User: The site on this target, an HTH arsR-type domain-containing protein from Thermanaerothrix, mixes arginines and glutamines with exposed greasy side chains. How does a small binder cover the greasy parts while satisfying their polar neighbours?

Target: MNENSAFTDPYDSLAALFRALSHPARLAILEVLREGEACVCHIETLLGLRQAYVSQQLMLLRQSRLVSMRRQGWNVFYYISDPRVFEVLDQARAMLPAPLPPLPRTPASQCTCPKCRIAPQMQ

Starting binder: MPTREEVEEAFPQFWEDLEEEVYKELFGDKDVDDLSDEDNDRFYEIMERARERFNRLMEEFFRD

Predicted complex (target, then binder):
Amino acid sequence: MNENSAFTDPYDSLAALFRALSHPARLAILEVLREGEACVCHIETLLGLRQAYVSQQLMLLRQSRLVSMRRQGWNVFYYISDPRVFEVLDQARAMLPAPLPPLPRTPASQCTCPKCRIAPQMQ
Amino acid sequence: MPTREEVEEAFPQFWEDLEEEVYKELFGDKDVDDLSDEDNDRFYEIMERARERFNRLMEEFFRD
Repeated sequence: MNENSAFTDPYDSLAALFRALSHPARLAILEVLREGEACVCHIETLLGLRQAYVSQQLMLLRQSRLVSMRRQGWNVFYYISDPRVFEVLDQARAMLPAPLPPLPRTPASQCTCPKCRIAPQMQ
Repeated sequence: MPTREEVEEAFPQFWEDLEEEVYKELFGDKDVDDLSDEDNDRFYEIMERARERFNRLMEEFFRD
């Protein structure tokens, strides 16, 4: 008889959620996506991260159901699945002794990356 | 005959399953956060080649 269940097993999903949040790059990506959907190249440009690295972090965020994607031709756009994540993050910010500096902000309509430039009007 | 978008939307689980399979084959149970930059690049390139091959097949299938 396989006895894999322990009384803590139900908390695995909550722990996975917090593990997804416990990384500076993933937190920054979520803040980029707070304002709307973005492609990988937009995220890499704003945050100064390599495209492969951003794609990897997005994979983790998708697995945790925090981020979803949609395809439009050759383009892939990422967006927040559950905006309640920001209620959690905003309360966590309030626990810090000093506010975090703001992230760079570029609205999708002002993005010059090739994928964002060919996207239809997104409103 | 379905549109390209309809075919692509029928396979979202395929890409997630392929991602998981390729990751496990390359790195086993290694934590994503422990991957080196070289490991990230290998995984990214493999998945991008698969996506590019799929897109070329879709373009050929839906071409007149």

Model: It starts with two helices and a connecting loop, offering acidic side chains to the arginines and hydrophobic ones to the surface between them. All structures and outcomes here come from prediction, so real binding may differ. Each step is compared with the parent, the best design so far.

User: What do E19D and F43L do?

Model: They are expected to hurt. In the parent, binder Glu19 in helix 1 pairs with target Arg62, and both it and Phe43 in helix 2 lie against target Met59. Shorter side chains may fall short of these partners, but the variant has no reliable placement to examine.

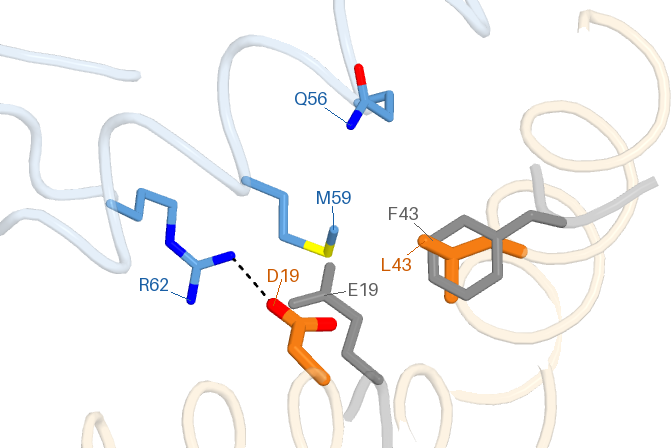
E19D and F43L near target Gln56, Met59 and Arg62, with old side chains gray, new ones orange and target residues blue. Only one of the repeated predictions is pictured each time, with dashes for its possible hydrogen bonds; some don't hold up in repeat predictions, and the text doesn't count them.

User: And Y44N, in helix 2?

Model: This is expected to hurt. The binder's tyrosine covers target Gln51, Ala52 and Ser55. With the smaller asparagine the docking becomes uncertain, so this parent may rely on that coverage.

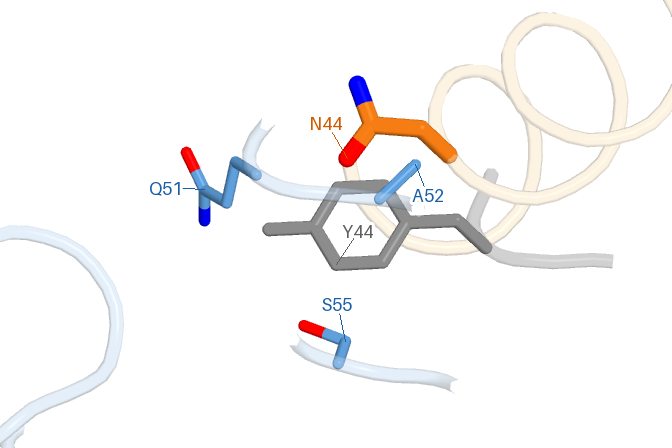
Y44N beside target Gln51, Ala52 and Ser55.

User: What about Y23F with V32F?

Model: No real difference is expected, and the parent stays. Binder residue 23 nearly lets go of target Met59, while Phe32 in the loop adds Met59 to the valine's contacts with target Gln56 and Leu60. Loss and gain may cancel.

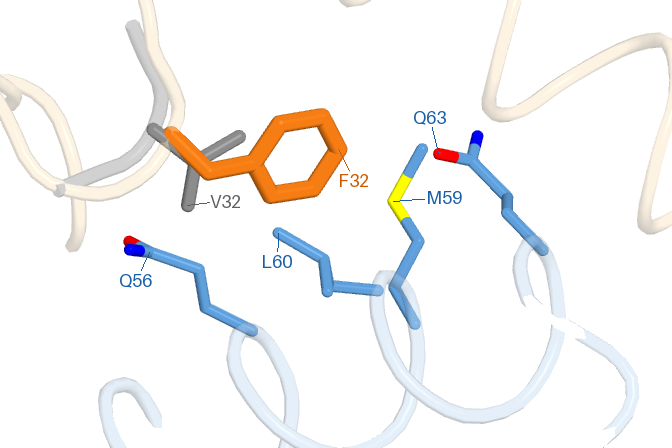
V32F among target Gln56, Met59, Leu60 and Gln63.

User: How does N40T fare?

Model: It is expected to help, and joins the parent. In helix 2, Asn40 only rests against target Gln56. Threonine hydrogen-bonds to it and also touches target Ala52. A hydroxyl and a methyl plausibly suit this half-polar, half-greasy spot.

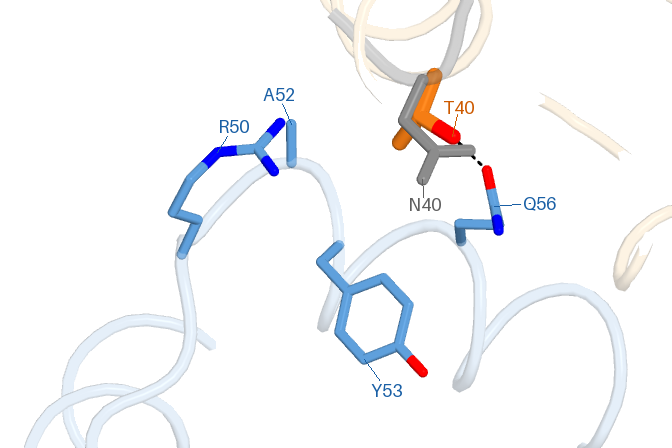
N40T near target Arg50, Ala52, Tyr53 and Gln56.

User: Now L35H with Y44L?

Model: Together they are expected to hurt badly. The binder's loop residue Leu35 only grazes target Gln56, whereas Tyr44 now hydrogen-bonds to target Gln51, which leucine cannot do. No dependable complex emerges, and either change could be responsible.

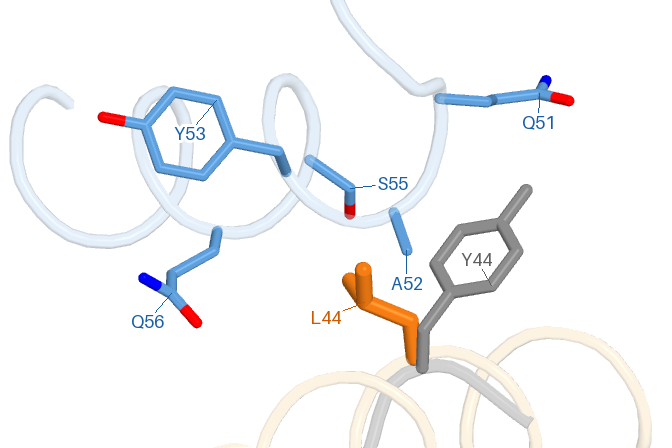
Y44L, overlaid on the parent's pose, near target Gln51, Ala52 and Ser55.

User: What happens with F11Y, in helix 1?

Model: It is expected to help greatly, and is carried forward. Phe11 has no consistent partner, but tyrosine lies against target Met69 and Arg71. Binder Pro12 and Trp15 also reach Met69, Glu16 pairs with target Arg65, and binder Arg51 no longer crowds the like-charged Arg71. The helix seems to settle against the target's strand, though no specific bond from the new hydroxyl explains why.

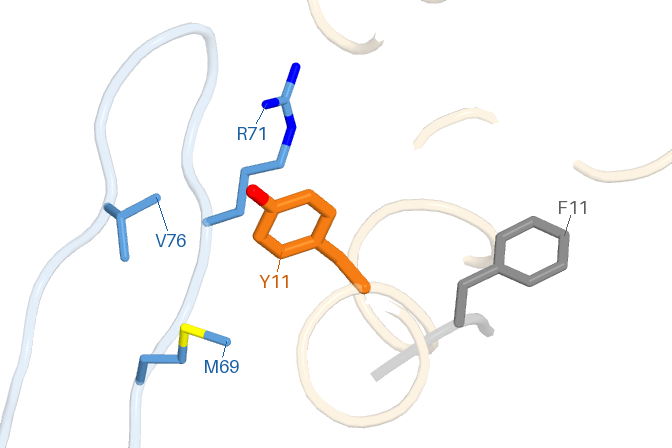
F11Y, with the old binder overlaid on the new pose, near target Met69, Arg71 and Val76.

User: And E59L, near the end of helix 2?

Model: That is expected to hurt. Leucine still touches target Trp74 but loses the glutamate's hydrogen bond, suggesting that greasy contact alone is insufficient. Binder Tyr11 also leaves target Met69, and Glu16 leaves target Arg65.

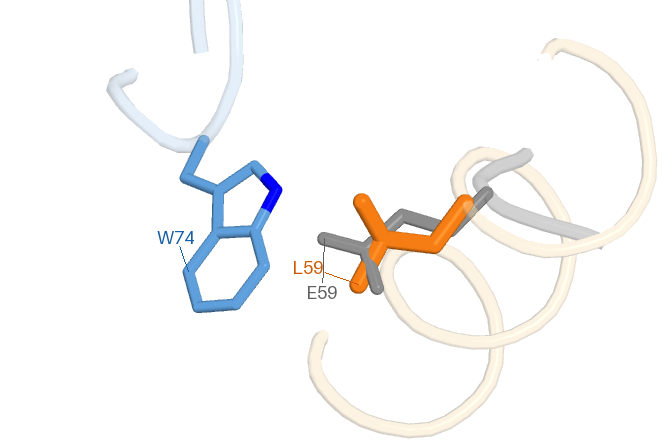
E59L beside target Trp74.

User: What does Y44N do in this parent?

Model: This time it is expected to make little difference, and is not kept. Asparagine covers less than tyrosine, but hydrogen-bonds to target Gln51 and touches Ala52. The contacts gained since the earlier attempt may make the ring dispensable.

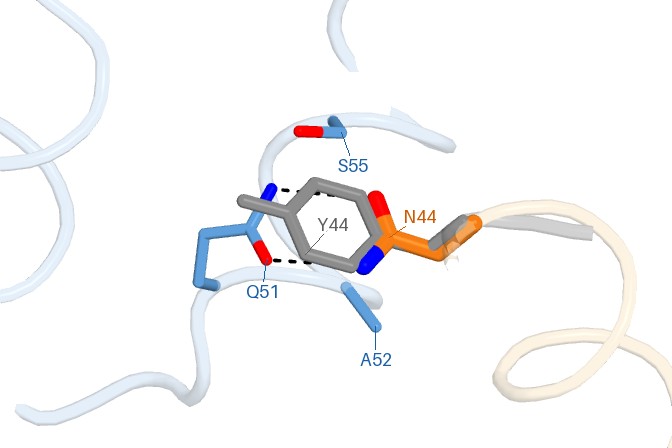
Y44N with target Gln51, Ala52 and Ser55.

User: How about D41K with E59W?

Model: The pair is expected to hurt severely. Lysine puts a positive charge where binder Asp41 pairs with target Arg50, and tryptophan removes the carboxylate that bonds to target Trp74. Both are plausible causes, but the variant's position is too uncertain to tell.

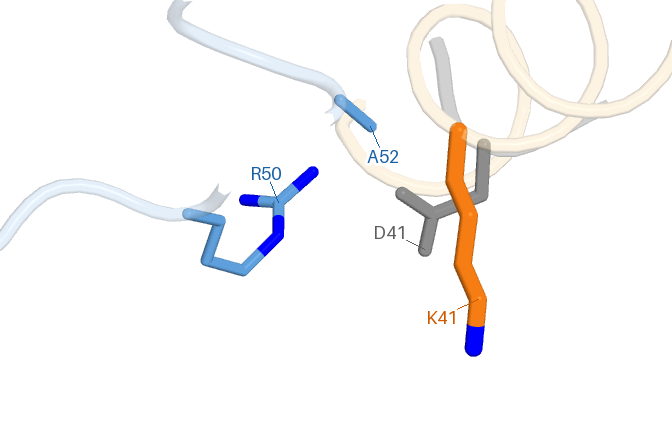
D41K, overlaid on the parent's pose, near target Arg50 and Ala52.

User: And E8L with W15V, both in helix 1?

Model: They are expected to hurt. Leucine still touches target Arg71 but cannot form Glu8's salt bridge, and valine offers target Met69 a smaller surface. Binder Tyr11 loses Met69, and Glu59 its bond to target Trp74. The two changes cannot be separated here.

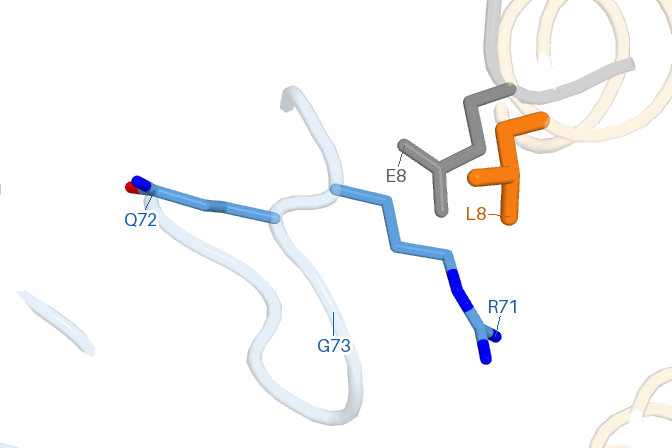
E8L near target Arg71, Gln72 and Gly73.

User: What about W15S alone?

Model: It is expected to hurt. Serine scarcely reaches target Met69, and binder Tyr11 and Glu16 lose target Met69 and Arg65, respectively. The broad indole ring probably helps seat this stretch of helix.

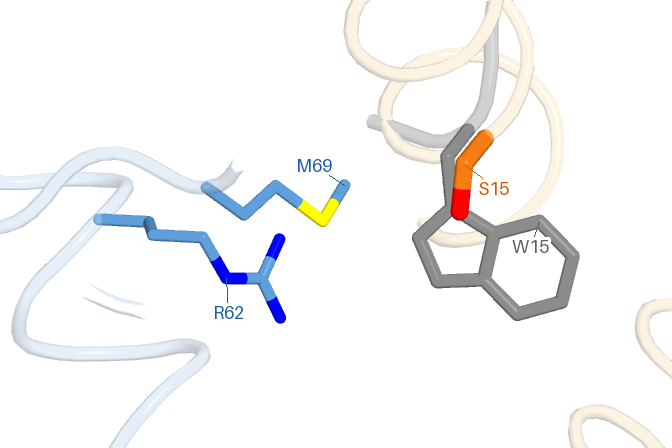
W15S near target Arg62 and Met69.

User: What comes of E20K with E48Q?

Model: These are expected to help, and both enter the parent. Neither glutamate has a steady target partner. Lys20 in helix 1 now rests against target Gln63, although it also approaches the like-charged Arg65, while Gln48 in helix 2 stays out of contact. The new packing or the binder's reduced negative charge might contribute, but neither change is tested alone.

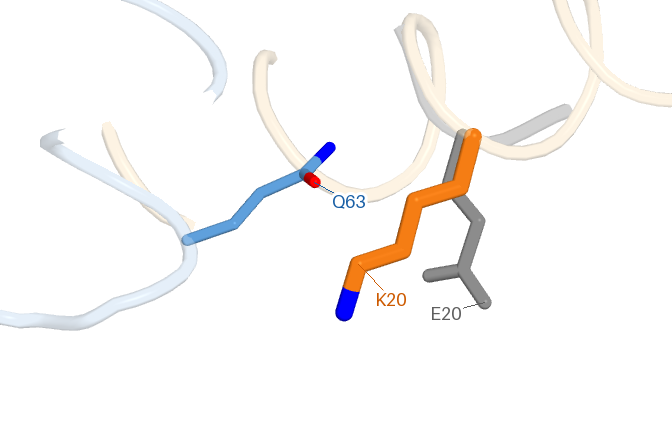
E20K beside target Gln63.

User: And E52P with F54I, in helix 2?

Model: They are expected to hurt considerably. Binder residue 52 only brushes target Trp74 either way, but proline tends to disrupt helices. Isoleucine gives up Phe54's contact with target Arg71, and binder Tyr11 and Lys20 lose contacts too. Backbone strain, the missing ring or both could be at fault.

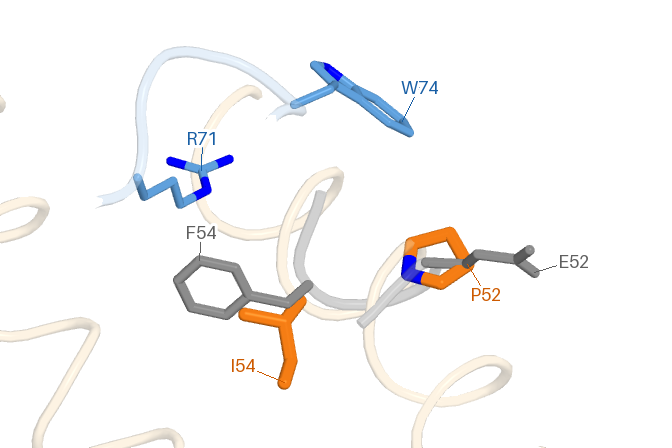
E52P and F54I near target Arg71 and Trp74.

User: What if Y44N comes with N55D?

Model: The result is expected to be about even, so the parent stands. Binder Asn44 again bonds to target Gln51. In helix 2, Asp55 turns a hydrogen bond with target Arg71 into a salt bridge but leaves target Trp74. Meanwhile binder Glu8 shifts from its Arg71 bridge to target Gln72 and Gly73, so one charge pair apparently replaces another.

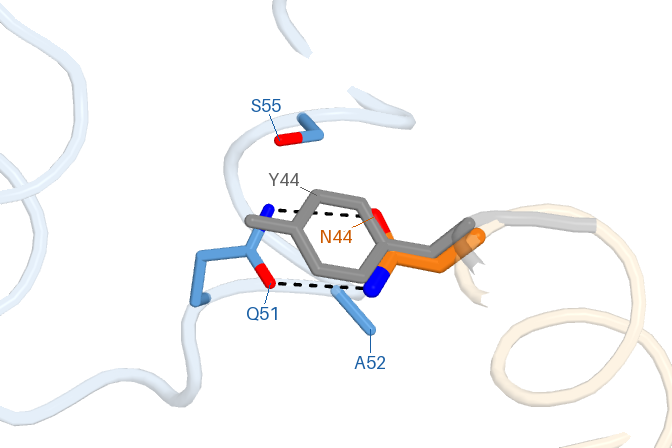
Y44N facing target Gln51, Ala52 and Ser55.

User: How does E8W fare?

Model: It is expected to hurt a great deal. Tryptophan lies against target Arg71 without balancing its charge. Further along helix 1, Tyr11, Glu16 and Lys20 lose target Met69, Arg65 and Gln63, respectively, suggesting that the salt bridge helps position the helix.

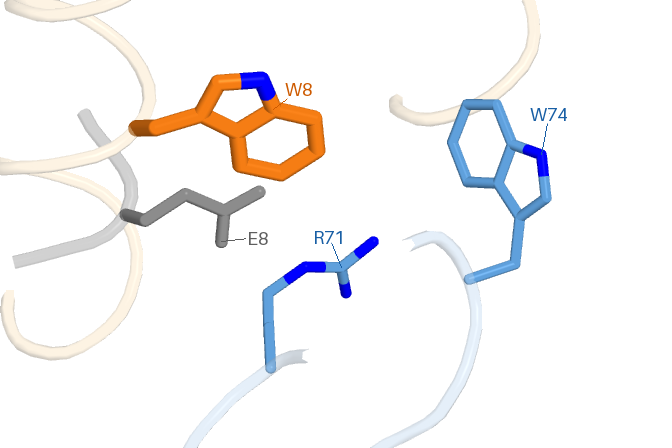
E8W near target Arg71 and Trp74.

User: And E8Q?

Model: This too is expected to hurt badly. Glutamine has nearly glutamate's shape but no charge, and it leaves target Arg71 for Gly73. Binder Tyr11 and Trp15 come off target Met69. Together with the leucine and tryptophan variants, this points to charge as the feature that matters.

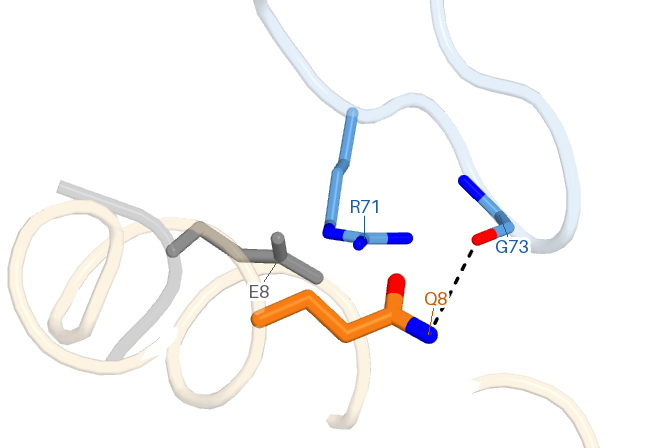
E8Q near target Arg71 and Gly73.

User: What about E19Y with F43L?

Model: They are expected to hurt heavily. Binder Tyr19 keeps target Met59, touches Gln63 and hydrogen-bonds to Gln56, but the salt bridge to target Arg62 is gone. Binder Leu43 and Val32 both lose Met59. The new contacts seem not to compensate, though F43L appears in both pairs tried at position 19, so the blame stays unresolved.

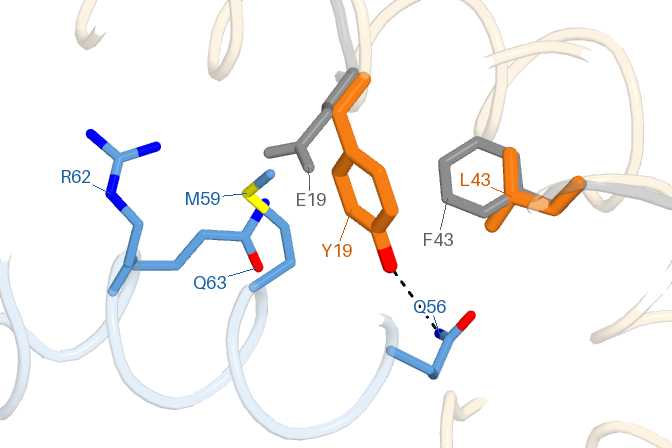
E19Y and F43L among target Gln56, Met59, Arg62 and Gln63.

User: And E59S?

Model: It is expected to hurt. Serine is polar but hardly reaches target Trp74, and binder Arg56 loses that ring as well. Considering leucine too, this position seems to need both reach and a hydrogen-bond acceptor.

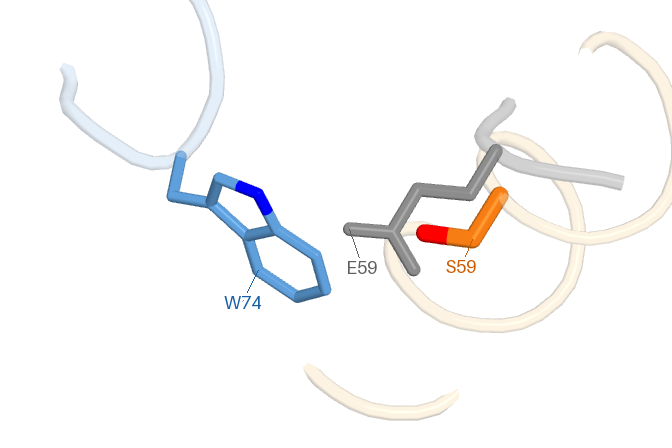
E59S beside target Trp74.

User: What do V32F and Y44F do together?

Model: They are expected to hurt sharply, and no credible docking remains. Binder Val32 already touches target Gln56, Met59 and Leu60, so a ring might crowd it, although V32F is tolerated alongside Y23F in an earlier parent. Phe44 cannot hydrogen-bond to target Gln51 as tyrosine and asparagine can. Neither explanation is isolated.

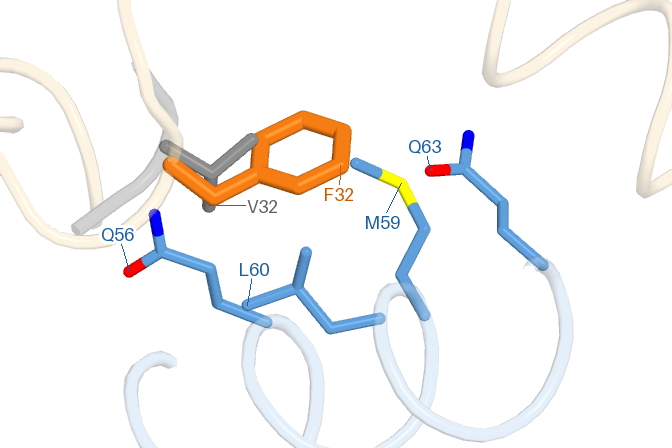
V32F near target Gln56, Met59, Leu60 and Gln63.

User: Which design comes out best?

Model: The one carrying N40T, F11Y, E20K and E48Q. It is predicted to be far better than the start, with a confidently modelled interface.

Best design: MPTREEVEEAYPQFWEDLEKEVYKELFGDKDVDDLSDEDTDRFYEIMQRARERFNRLMEEFFRD

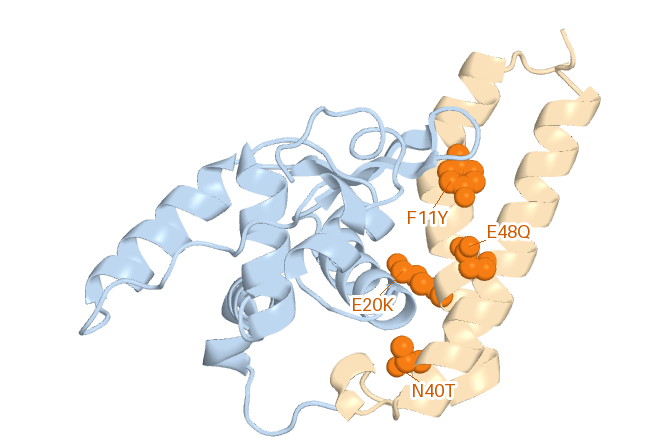
The whole final complex, with the target pale blue, the binder pale orange and side chains that differ from the start as orange spheres.

User: So what does this target want from a binder?

Model: The predictions favor acids facing its arginines, most clearly binder Glu8 at target Arg71. Binder Glu16, Glu19 and Asp33 meet target Arg65, Arg62 and Arg26, respectively, and Asp37 and Asp41 share target Arg50, though none of these is tested alone.

They also favor aromatic Tyr11 and Trp15 on target Met69, with binder Val32 and Phe43 covering target Met59 and Phe54 against Arg71. Polar partners complete the interface: binder Thr40 for target Gln56, Glu59 for target Trp74, and tyrosine or, in the later parents, asparagine at position 44 for target Gln51. Lys20 and Gln48 are supported only as a pair.

They disfavor removing the charge at binder position 8, shrinking Trp15, or making Glu59 short or greasy. Combinations that put proline in helix 2, lysine opposite target Arg50, or a nonpolar residue at position 44 also fare poorly.